Redesigning a nanobody against an acyl-CoA dehydrogenase domain protein

The target is an acyl-CoA dehydrogenase domain protein from Alphaproteobacteria, and the sequence here may be just one domain of it. The site is a helical surface that mixes greasy side chains with polar and charged ones.

Target sequence: MVDAELSGVRRTGYRTQDGLRAASVSLTDVRLSSDALVGSAGAAFPLIEEVAHQGIAAVCAEMVGAMEEMHEQTVEYLKTRVQFGATLSKFQVLQHRAVDMLMAVEQARSMAMFATMMLGEKGSAERRRAMSAAKIQVGRSSRFVGQQAIQLHGGIGMTMDCKIGHYFKHATLLDLQFGGADLHLQELAEMGGLTPRVLPLPE

Starting nanobody: QVQLVESGGGLVQVGGSLRLSCVVSGSPFVIYAAGWYRQAPGKRREMVADILTRGRTFYAGSVKGRFTISRDNAKKTSYLQMNNVKPEDTGVYYCRLGPLNPYWGQGTQVTVSS

Modelled complex:
Amino acid sequence: MVDAELSGVRRTGYRTQDGLRAASVSLTDVRLSSDALVGSAGAAFPLIEEVAHQGIAAVCAEMVGAMEEMHEQTVEYLKTRVQFGATLSKFQVLQHRAVDMLMAVEQARSMAMFATMMLGEKGSAERRRAMSAAKIQVGRSSRFVGQQAIQLHGGIGMTMDCKIGHYFKHATLLDLQFGGADLHLQELAEMGGLTPRVLPLPE
Amino acid sequence: QVQLVESGGGLVQVGGSLRLSCVVSGSPFVIYAAGWYRQAPGKRREMVADILTRGRTFYAGSVKGRFTISRDNAKKTSYLQMNNVKPEDTGVYYCRLGPLNPYWGQGTQVTVSS
Repeated sequence: MVDAELSGVRRTGYRTQDGLRAASVSLTDVRLSSDALVGSAGAAFPLIEEVAHQGIAAVCAEMVGAMEEMHEQTVEYLKTRVQFGATLSKFQVLQHRAVDMLMAVEQARSMAMFATMMLGEKGSAERRRAMSAAKIQVGRSSRFVGQQAIQLHGGIGMTMDCKIGHYFKHATLLDLQFGGADLHLQELAEMGGLTPRVLPLPE
Repeated sequence: QVQLVESGGGLVQVGGSLRLSCVVSGSPFVIYAAGWYRQAPGKRREMVADILTRGRTFYAGSVKGRFTISRDNAKKTSYLQMNNVKPEDTGVYYCRLGPLNPYWGQGTQVTVSS
């Protein structure tokens, strides 16, 4: 544990696109008593990795929540918006697109639950594969759901007054945390692992 | 490699019944929504039925009440029960996994004769 007010700690604060606070932190010659030590000396990476995996599972769950909101509001919009002489919900092509969004949400939910379950996996390689697979799949679902939601709302879907744009920006920024899809694809390939199109579960 | 193998297609009389099966290998079937699509000659491939991971089902209006989609996760199989078939149900039936980069079967022919 490092006190932010200690000599050699530098913070550069900034805001993310969703208005949250973030910072870059630099540590130079920071001196601490033994009381500041968390865990065993020289064995920080397993602890850091375990915390990062918990973060990935939490981010995936929050992204699923955002996708659920985007899908729900899109369905409500289709039921109330009148175009071409009827509510948009009357057109089978739009009904099918809304069902495709729901399928992507359900698939992402399954992967988020899988990631949470795998937090208890003692095998670090199996846990890493699960976290990367979940992050890739949840990220891809989030992009699909968000793009469909905006497209189905038409021009208003990108305005600051539309909740869809807020949820999509939020999910997009969450997807950047703990590495994006490209990073996790690279990690799976380096582990001799699974292609992102086929996400493994224990049989 | 993910494989989807349809079976159960063939010739069926108007008003009859047919059951299509899609066996999936090389994939954790349980995390994917499953679906059945069909394509008549000269027409676009259209959705027939979808079943989500938790069992919710959706049907095209033209088959609702006549067709039933189901899944058996232990056997990694989806089914399409086609009852009271009509001539317009004729076509190639494809099984599908997922909406994102979907996996497709080779298709099985269903022909409804009078």

Residues are numbered sequentially along each chain, not by an antibody scheme. All structures and effects on binding are computed, and none has been tested experimentally. Every mutation is in the nanobody, and each variant is built on and compared with the current lead, initially the starting design.

The first variant combines p.Gly26Pro, p.Pro28Val, p.Leu52Val and p.Arg96Ile. Gly26 has no steady contact, Pro28 rests on target Leu201, Leu52 lies against target Leu102, Met103 and Glu106, and Arg96 forms a salt bridge with target Asp100. The calculation strongly disfavors the set and finds no reliable pose. Shortening Leu52 or removing the charge pair could each contribute.

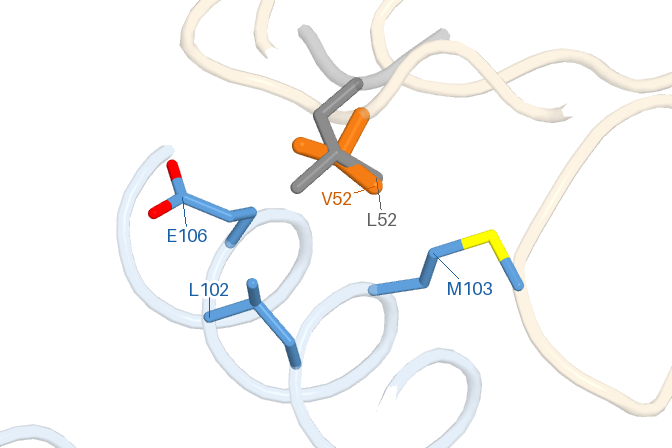
The p.Leu52Val mutation overlaid on the earlier pose near Leu102, Met103 and Glu106, with the old side chain gray, the new one orange and target residues blue. Only one of the repeated predictions is pictured each time, with dashes for its possible hydrogen bonds; only those that persist from model to model count as bonds in the text.

Next, p.Phe58Trp enlarges a CDR2 ring that sits against target Val99 and Leu102. This is expected to hurt badly, and the model cannot place the nanobody with confidence. Tryptophan keeps the aromatic character, so its extra bulk may be the problem.

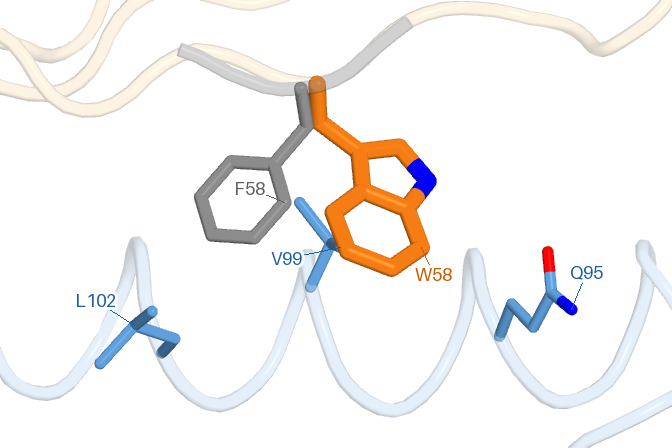
The p.Phe58Trp mutation beside target Gln95, Val99 and Leu102.

Another variant carries p.Arg54Gly, p.Gly98Ala, p.Leu100Ser and p.Tyr103Trp. Arg54 pairs with target Glu106 near target Arg109, Gly98 grazes target Gln107, Leu100 covers target Arg140, Ser141 and Phe144, and Tyr103 has no regular partner. By the model, binding becomes much less likely, with no dependable pose. Losing both a salt bridge and a hydrophobic contact is a plausible cause.

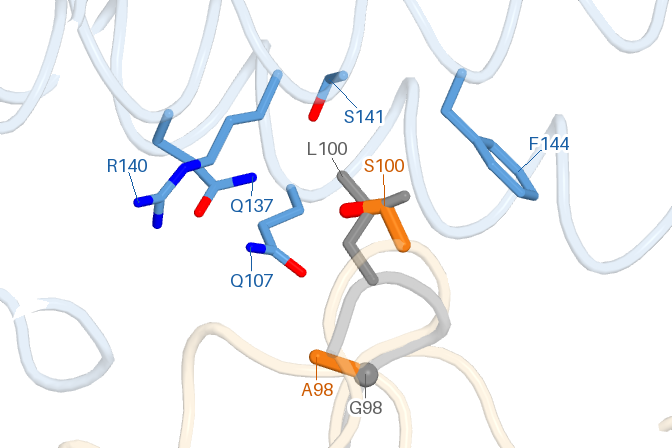
The p.Leu100Ser and p.Gly98Ala mutations with target Gln107, Arg140, Ser141 and Phe144.

Then come p.Ile31Met, p.Leu52Thr, p.Gly98Asp and p.Pro102Ile. Ile31 meets target Ser110, Met111 and Leu201, Leu52 and Gly98 sit as before, and Pro102 makes no lasting contact. The combination is heavily disfavored by the calculation, and its placement is uncertain. Threonine may suit the greasy surroundings of position 52 poorly, though its effect cannot be separated from the others.

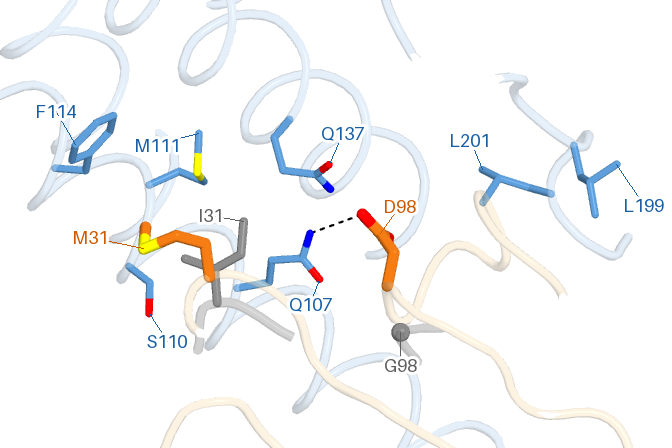
The p.Ile31Met and p.Gly98Asp mutations with target Gln107, Ser110, Met111 and Gln137.

In CDR3, p.Leu100Pro replaces the leucine lying across target Arg140, Ser141 and Phe144. It is expected to help greatly and becomes the current lead. Proline keeps those contacts and adds target Ala104, while the neighboring Pro99 trades target Ala104 for Phe144. The ring probably stiffens the loop while still offering a nonpolar surface.

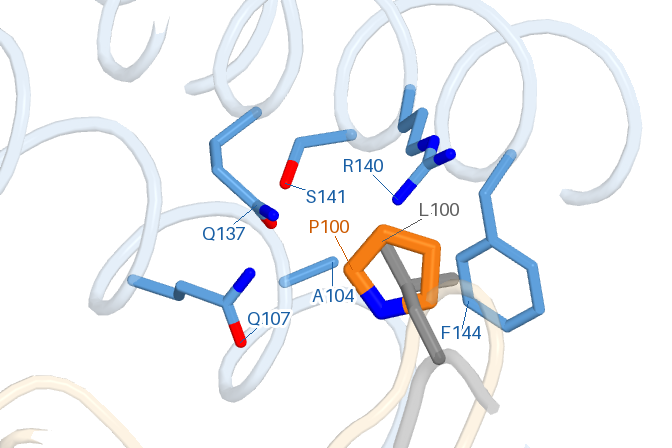
The p.Leu100Pro mutation among target Ala104, Arg140, Ser141 and Phe144.

On that background come p.Tyr32Val, p.Arg54Lys, p.Gly98Asn and p.Asn101Tyr. Tyr32 leans on target Gln107, Arg54 is near target Arg109, Gly98 brushes target Met103 and Gln107, and Asn101 just reaches target Arg140. This variant is far less likely to bind, by the model. It yields no trustworthy pose, leaving the cause open.

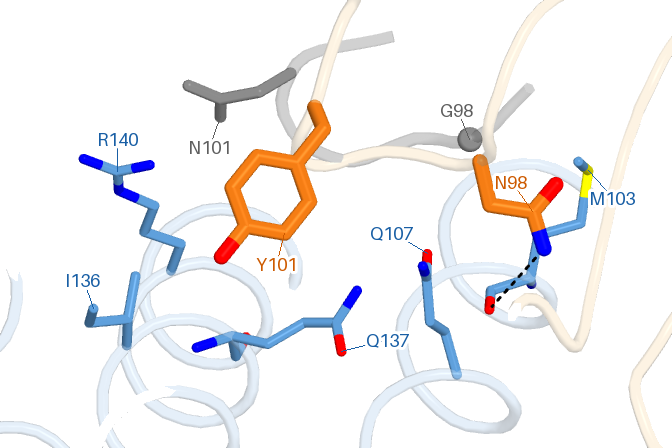
The p.Asn101Tyr and p.Gly98Asn mutations near target Met103, Gln107 and Arg140.

With p.Leu52Asn, a polar amide replaces the leucine against target Leu102, Met103 and Glu106. The calculation disfavors it sharply and settles on no clear arrangement. Asparagine is similar in size, which suggests that hydrophobic character matters here.

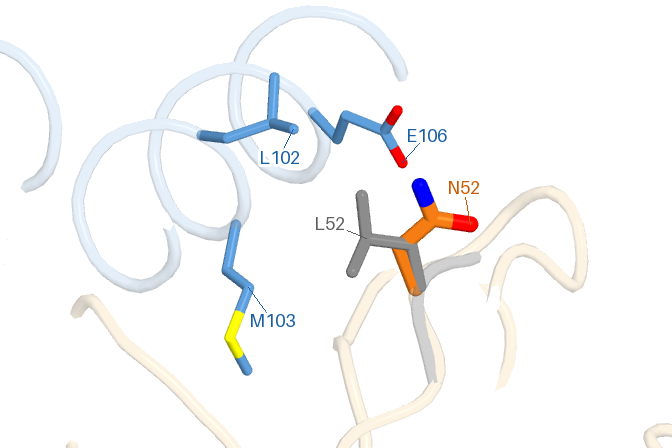
The p.Leu52Asn mutation overlaid on the earlier pose beside target Leu102, Met103 and Glu106.

In CDR1, p.Ala33Ile enlarges a small residue touching target Met103. It is expected to hurt severely, and no convincing pose emerges. Isoleucine branches right next to the backbone, a shape that may fit poorly here.

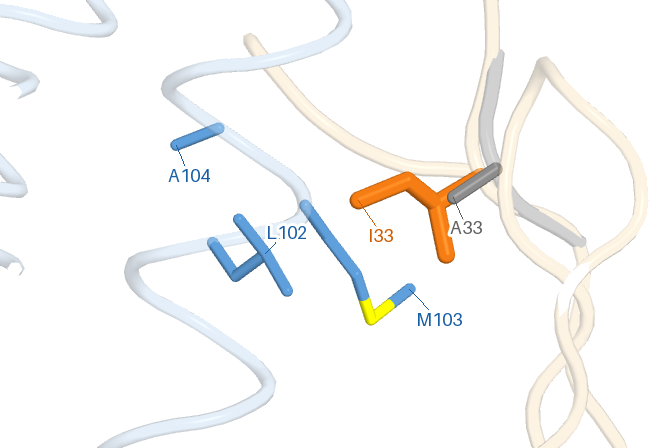
The p.Ala33Ile mutation overlaid on the earlier pose near target Leu102, Met103 and Ala104.

The next variant joins p.Pro28Ile, p.Tyr32Gln, p.Asp50Ser and p.Pro100Leu. Pro28 contacts target Leu199 and Leu201, Tyr32 meets target Gln107, Asp50 touches target Met103 near the like-charged target Asp100, and Pro100 spans target Ala104, Arg140, Ser141 and Phe144. By the model, it is less likely to bind. The nanobody shifts and its Phe29 finds target Met111, Phe114 and Ala133, but Gln32 and Ser50 make only glancing contacts and the Arg96 salt bridge disappears. Undoing the helpful proline probably contributes.

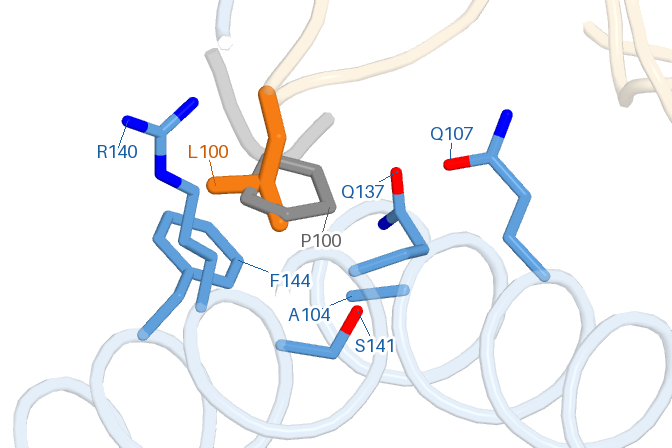
The p.Pro100Leu mutation with target Ala104, Arg140, Ser141 and Phe144.

Back in CDR3, p.Pro99Gln changes a residue resting against target Asp100, Met103 and Phe144. The calculation favors it, making it the current lead. Glutamine retains those partners, takes over target Ala104 from Pro100 and makes a backbone hydrogen bond to target Gln107. Thr53 gains another to target Glu106, although Ile31 loses target Met111. Unlike proline, glutamine can donate hydrogen bonds, which may suit this partly polar spot.

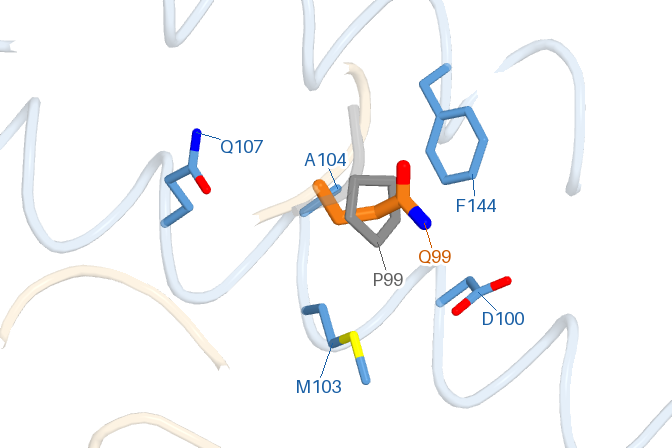
The p.Pro99Gln mutation among target Asp100, Met103, Ala104, Gln107 and Phe144.

The mutation p.Ile31Leu reshapes the side chain touching target Ser110 and Leu201. It is expected to hurt. Leucine exchanges target Ser110 for Met111, and Pro28 loses target Leu199. New backbone hydrogen bonds link Ala33 to target Gln107 and Gln99 to target Gln137, so the contacts do not readily explain the decline.

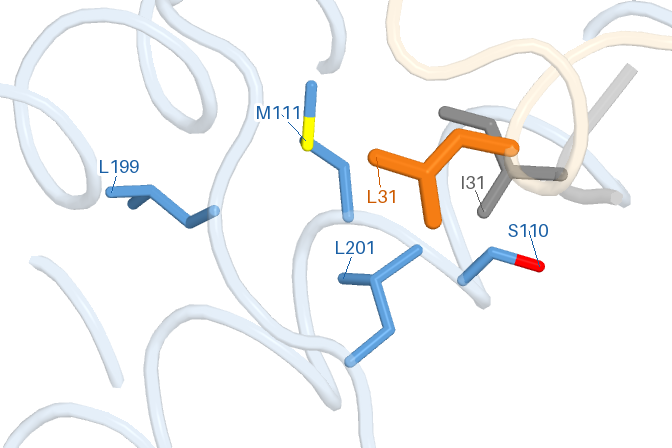
The p.Ile31Leu mutation near target Ser110, Met111, Leu199 and Leu201.

A broader CDR1 variant combines p.Gly26Ser, p.Ser27Pro, p.Ile31Leu and p.Ala33Leu. Gly26 and Ser27 skim target Val198 and Glu203 respectively, Ile31 touches target Ser110 and Leu201, and Ala33 meets target Met103. This one is more likely to bind, by the model, and all its mutations enter the current lead.

The pose moves, and positions 26 to 28 let go of the target's tail. Leu31 now lies against target Met111 and Phe114, with backbone hydrogen bonds to target Gln107 and Ser110. Leu33 contacts target Met103 and also makes a backbone bond to Gln107, while Gln99 makes one to target Gln137. Since p.Ile31Leu alone is disfavored, any benefit it brings seems to depend on its companions.

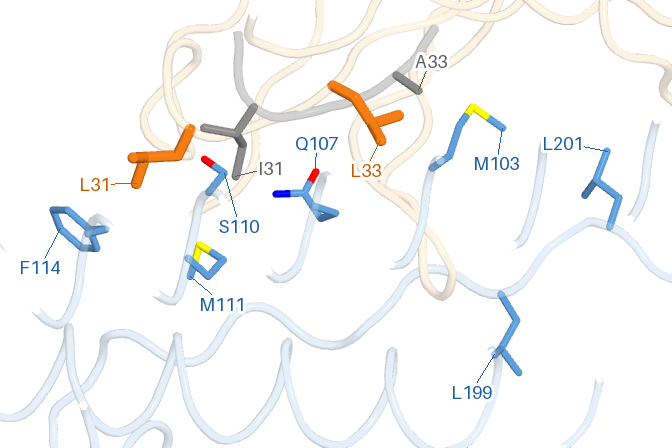
The p.Ile31Leu and p.Ala33Leu mutations with target Met103, Gln107, Ser110, Met111 and Phe114.

Next are p.Leu31Phe, p.Leu33Ala, p.Arg54Leu and p.Arg96Pro. The leucines hold the contacts just described, Arg54 pairs with target Glu106, and Arg96 only grazes target Met103. Together they are expected to hurt a great deal, and the model finds no secure placement. Disturbing CDR1 while removing a salt bridge may be too much.

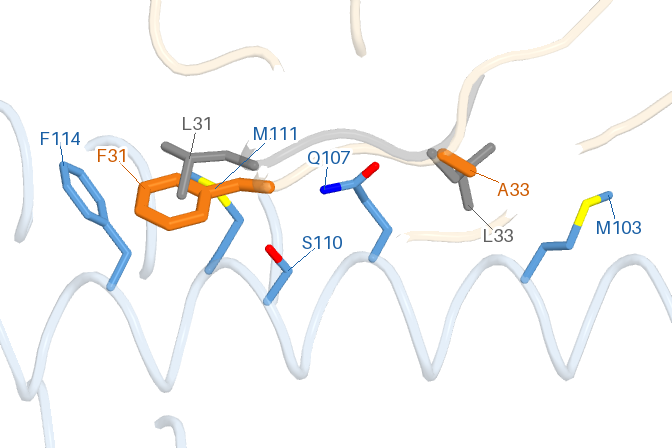
The p.Leu31Phe and p.Leu33Ala mutations overlaid on the earlier pose near target Met103, Gln107, Met111 and Phe114.

With p.Tyr32Arg, a flexible, charged side chain replaces the ring lying on target Gln107. The calculation strongly disfavors it. Arginine hardly reaches that glutamine, the pose shifts, and Phe58 slips from target Val99 to Met103, although Arg96 regains its salt bridge. The flat ring probably supports the interface in a way arginine cannot.

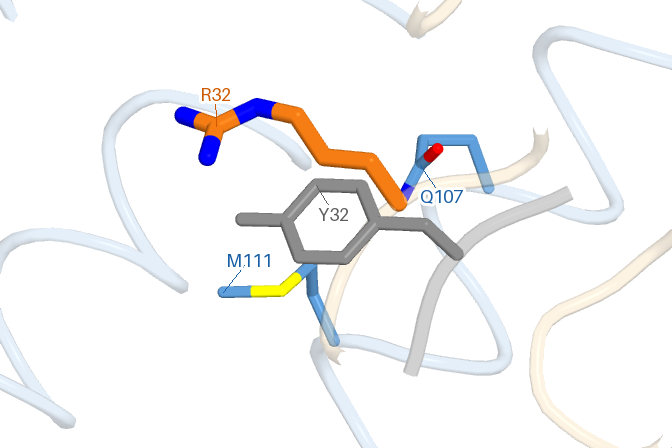
The p.Tyr32Arg mutation beside target Gln107 and Met111.

In CDR2, p.Thr53Gly strips the side chain from a residue in faint contact with target Ser110. Binding is much less likely, by the model. Glycine has no steady partner, and Phe58 again trades target Val99 for Met103. So small a contact hardly explains the drop, but glycine may loosen the loop.

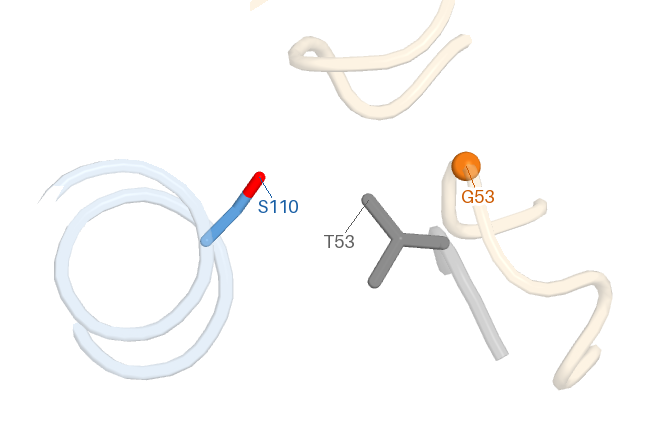
The p.Thr53Gly mutation beside target Ser110.

Another variant brings together p.Thr53Tyr, p.Phe58Arg, p.Asn101Leu and p.Tyr103Thr. Thr53 skims target Ser110, Phe58 covers target Val99 and Leu102, Asn101 rests on target Arg140, and Tyr103 has no consistent contact. The set is expected to hurt badly, and its pose is unresolved. Putting a charge against the greasy valine and leucine is one possible cause.

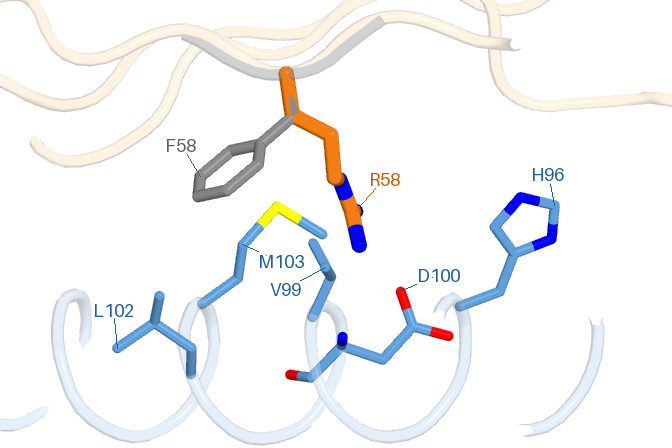
The p.Phe58Arg mutation overlaid on the earlier pose near target His96, Val99 and Leu102.

The mutation p.Leu31Tyr enlarges the residue that meets target Met111 and Phe114 and bonds to target Gln107 and Ser110. It is disfavored by the calculation. Tyrosine keeps the backbone bonds but swaps target Met111 for Met117. Despite new contacts elsewhere, Phe58 loses target Leu102 and Gln99 loses target Ala104, suggesting that the larger ring nudges the other loops out of place.

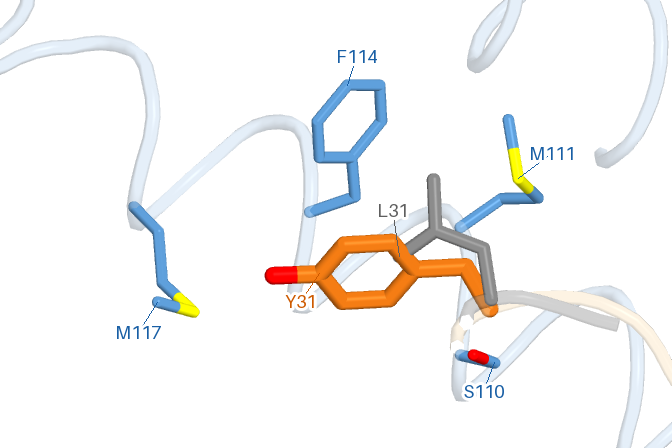
The p.Leu31Tyr mutation among target Ser110, Met111, Phe114 and Met117.

On its own, p.Leu33Ala shortens the residue that contacts target Met103 and bonds to target Gln107. The model rates this variant far less likely to bind. Alanine still touches the methionine, but the pose shifts, its backbone bond goes, and so does that of Leu31 to target Ser110. Asp50 also comes close to the like-charged target Asp100 again. Leucine's longer side chain appears to hold the nanobody in position.

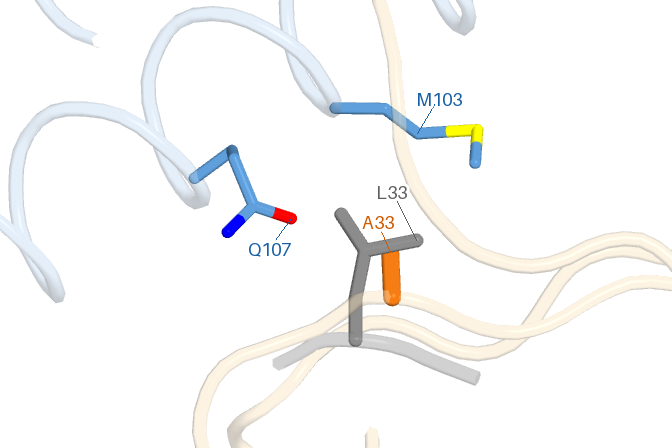
The p.Leu33Ala mutation beside target Met103 and Gln107.

The best design overall carries p.Gly26Ser, p.Ser27Pro, p.Ile31Leu, p.Ala33Leu, p.Pro99Gln and p.Leu100Pro. By the model, it is far more likely to bind than the starting nanobody, and its interface is predicted with confidence.

Final nanobody: QVQLVESGGGLVQVGGSLRLSCVVSSPPFVLYLAGWYRQAPGKRREMVADILTRGRTFYAGSVKGRFTISRDNAKKTSYLQMNNVKPEDTGVYYCRLGQPNPYWGQGTQVTVSS

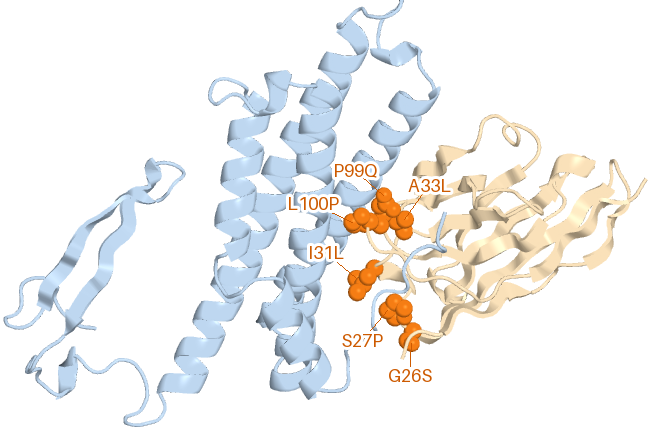
The whole final complex, with the target pale blue, the nanobody pale orange and side chains that differ from the start as orange spheres.

The predictions favor a binder that surrounds target Met103 with nonpolar side chains and makes backbone hydrogen bonds to target Gln107, Ser110 and Gln137. In CDR1, that means Leu33 against the methionine, the Tyr32 ring on target Gln107 and, in this reshaped loop, Leu31 against target Met111 and Phe114. In CDR2, they favor keeping hydrophobic Leu52, threonine at 53 and Phe58 over target Val99 and Leu102. Arg54 supplies a salt bridge to target Glu106, though it is never changed alone. In CDR3, they favor Gln99 for hydrogen bonding and compact, rigid Pro100 against target Arg140, Ser141 and Phe144.

The calculations argue against larger rings at 31 and 58, arginine at 32, a polar replacement at 52 and glycine at 53. At position 33, both shape and size seem to count: isoleucine is disfavored in the earlier loop, and alanine is disfavored once the loop is reshaped.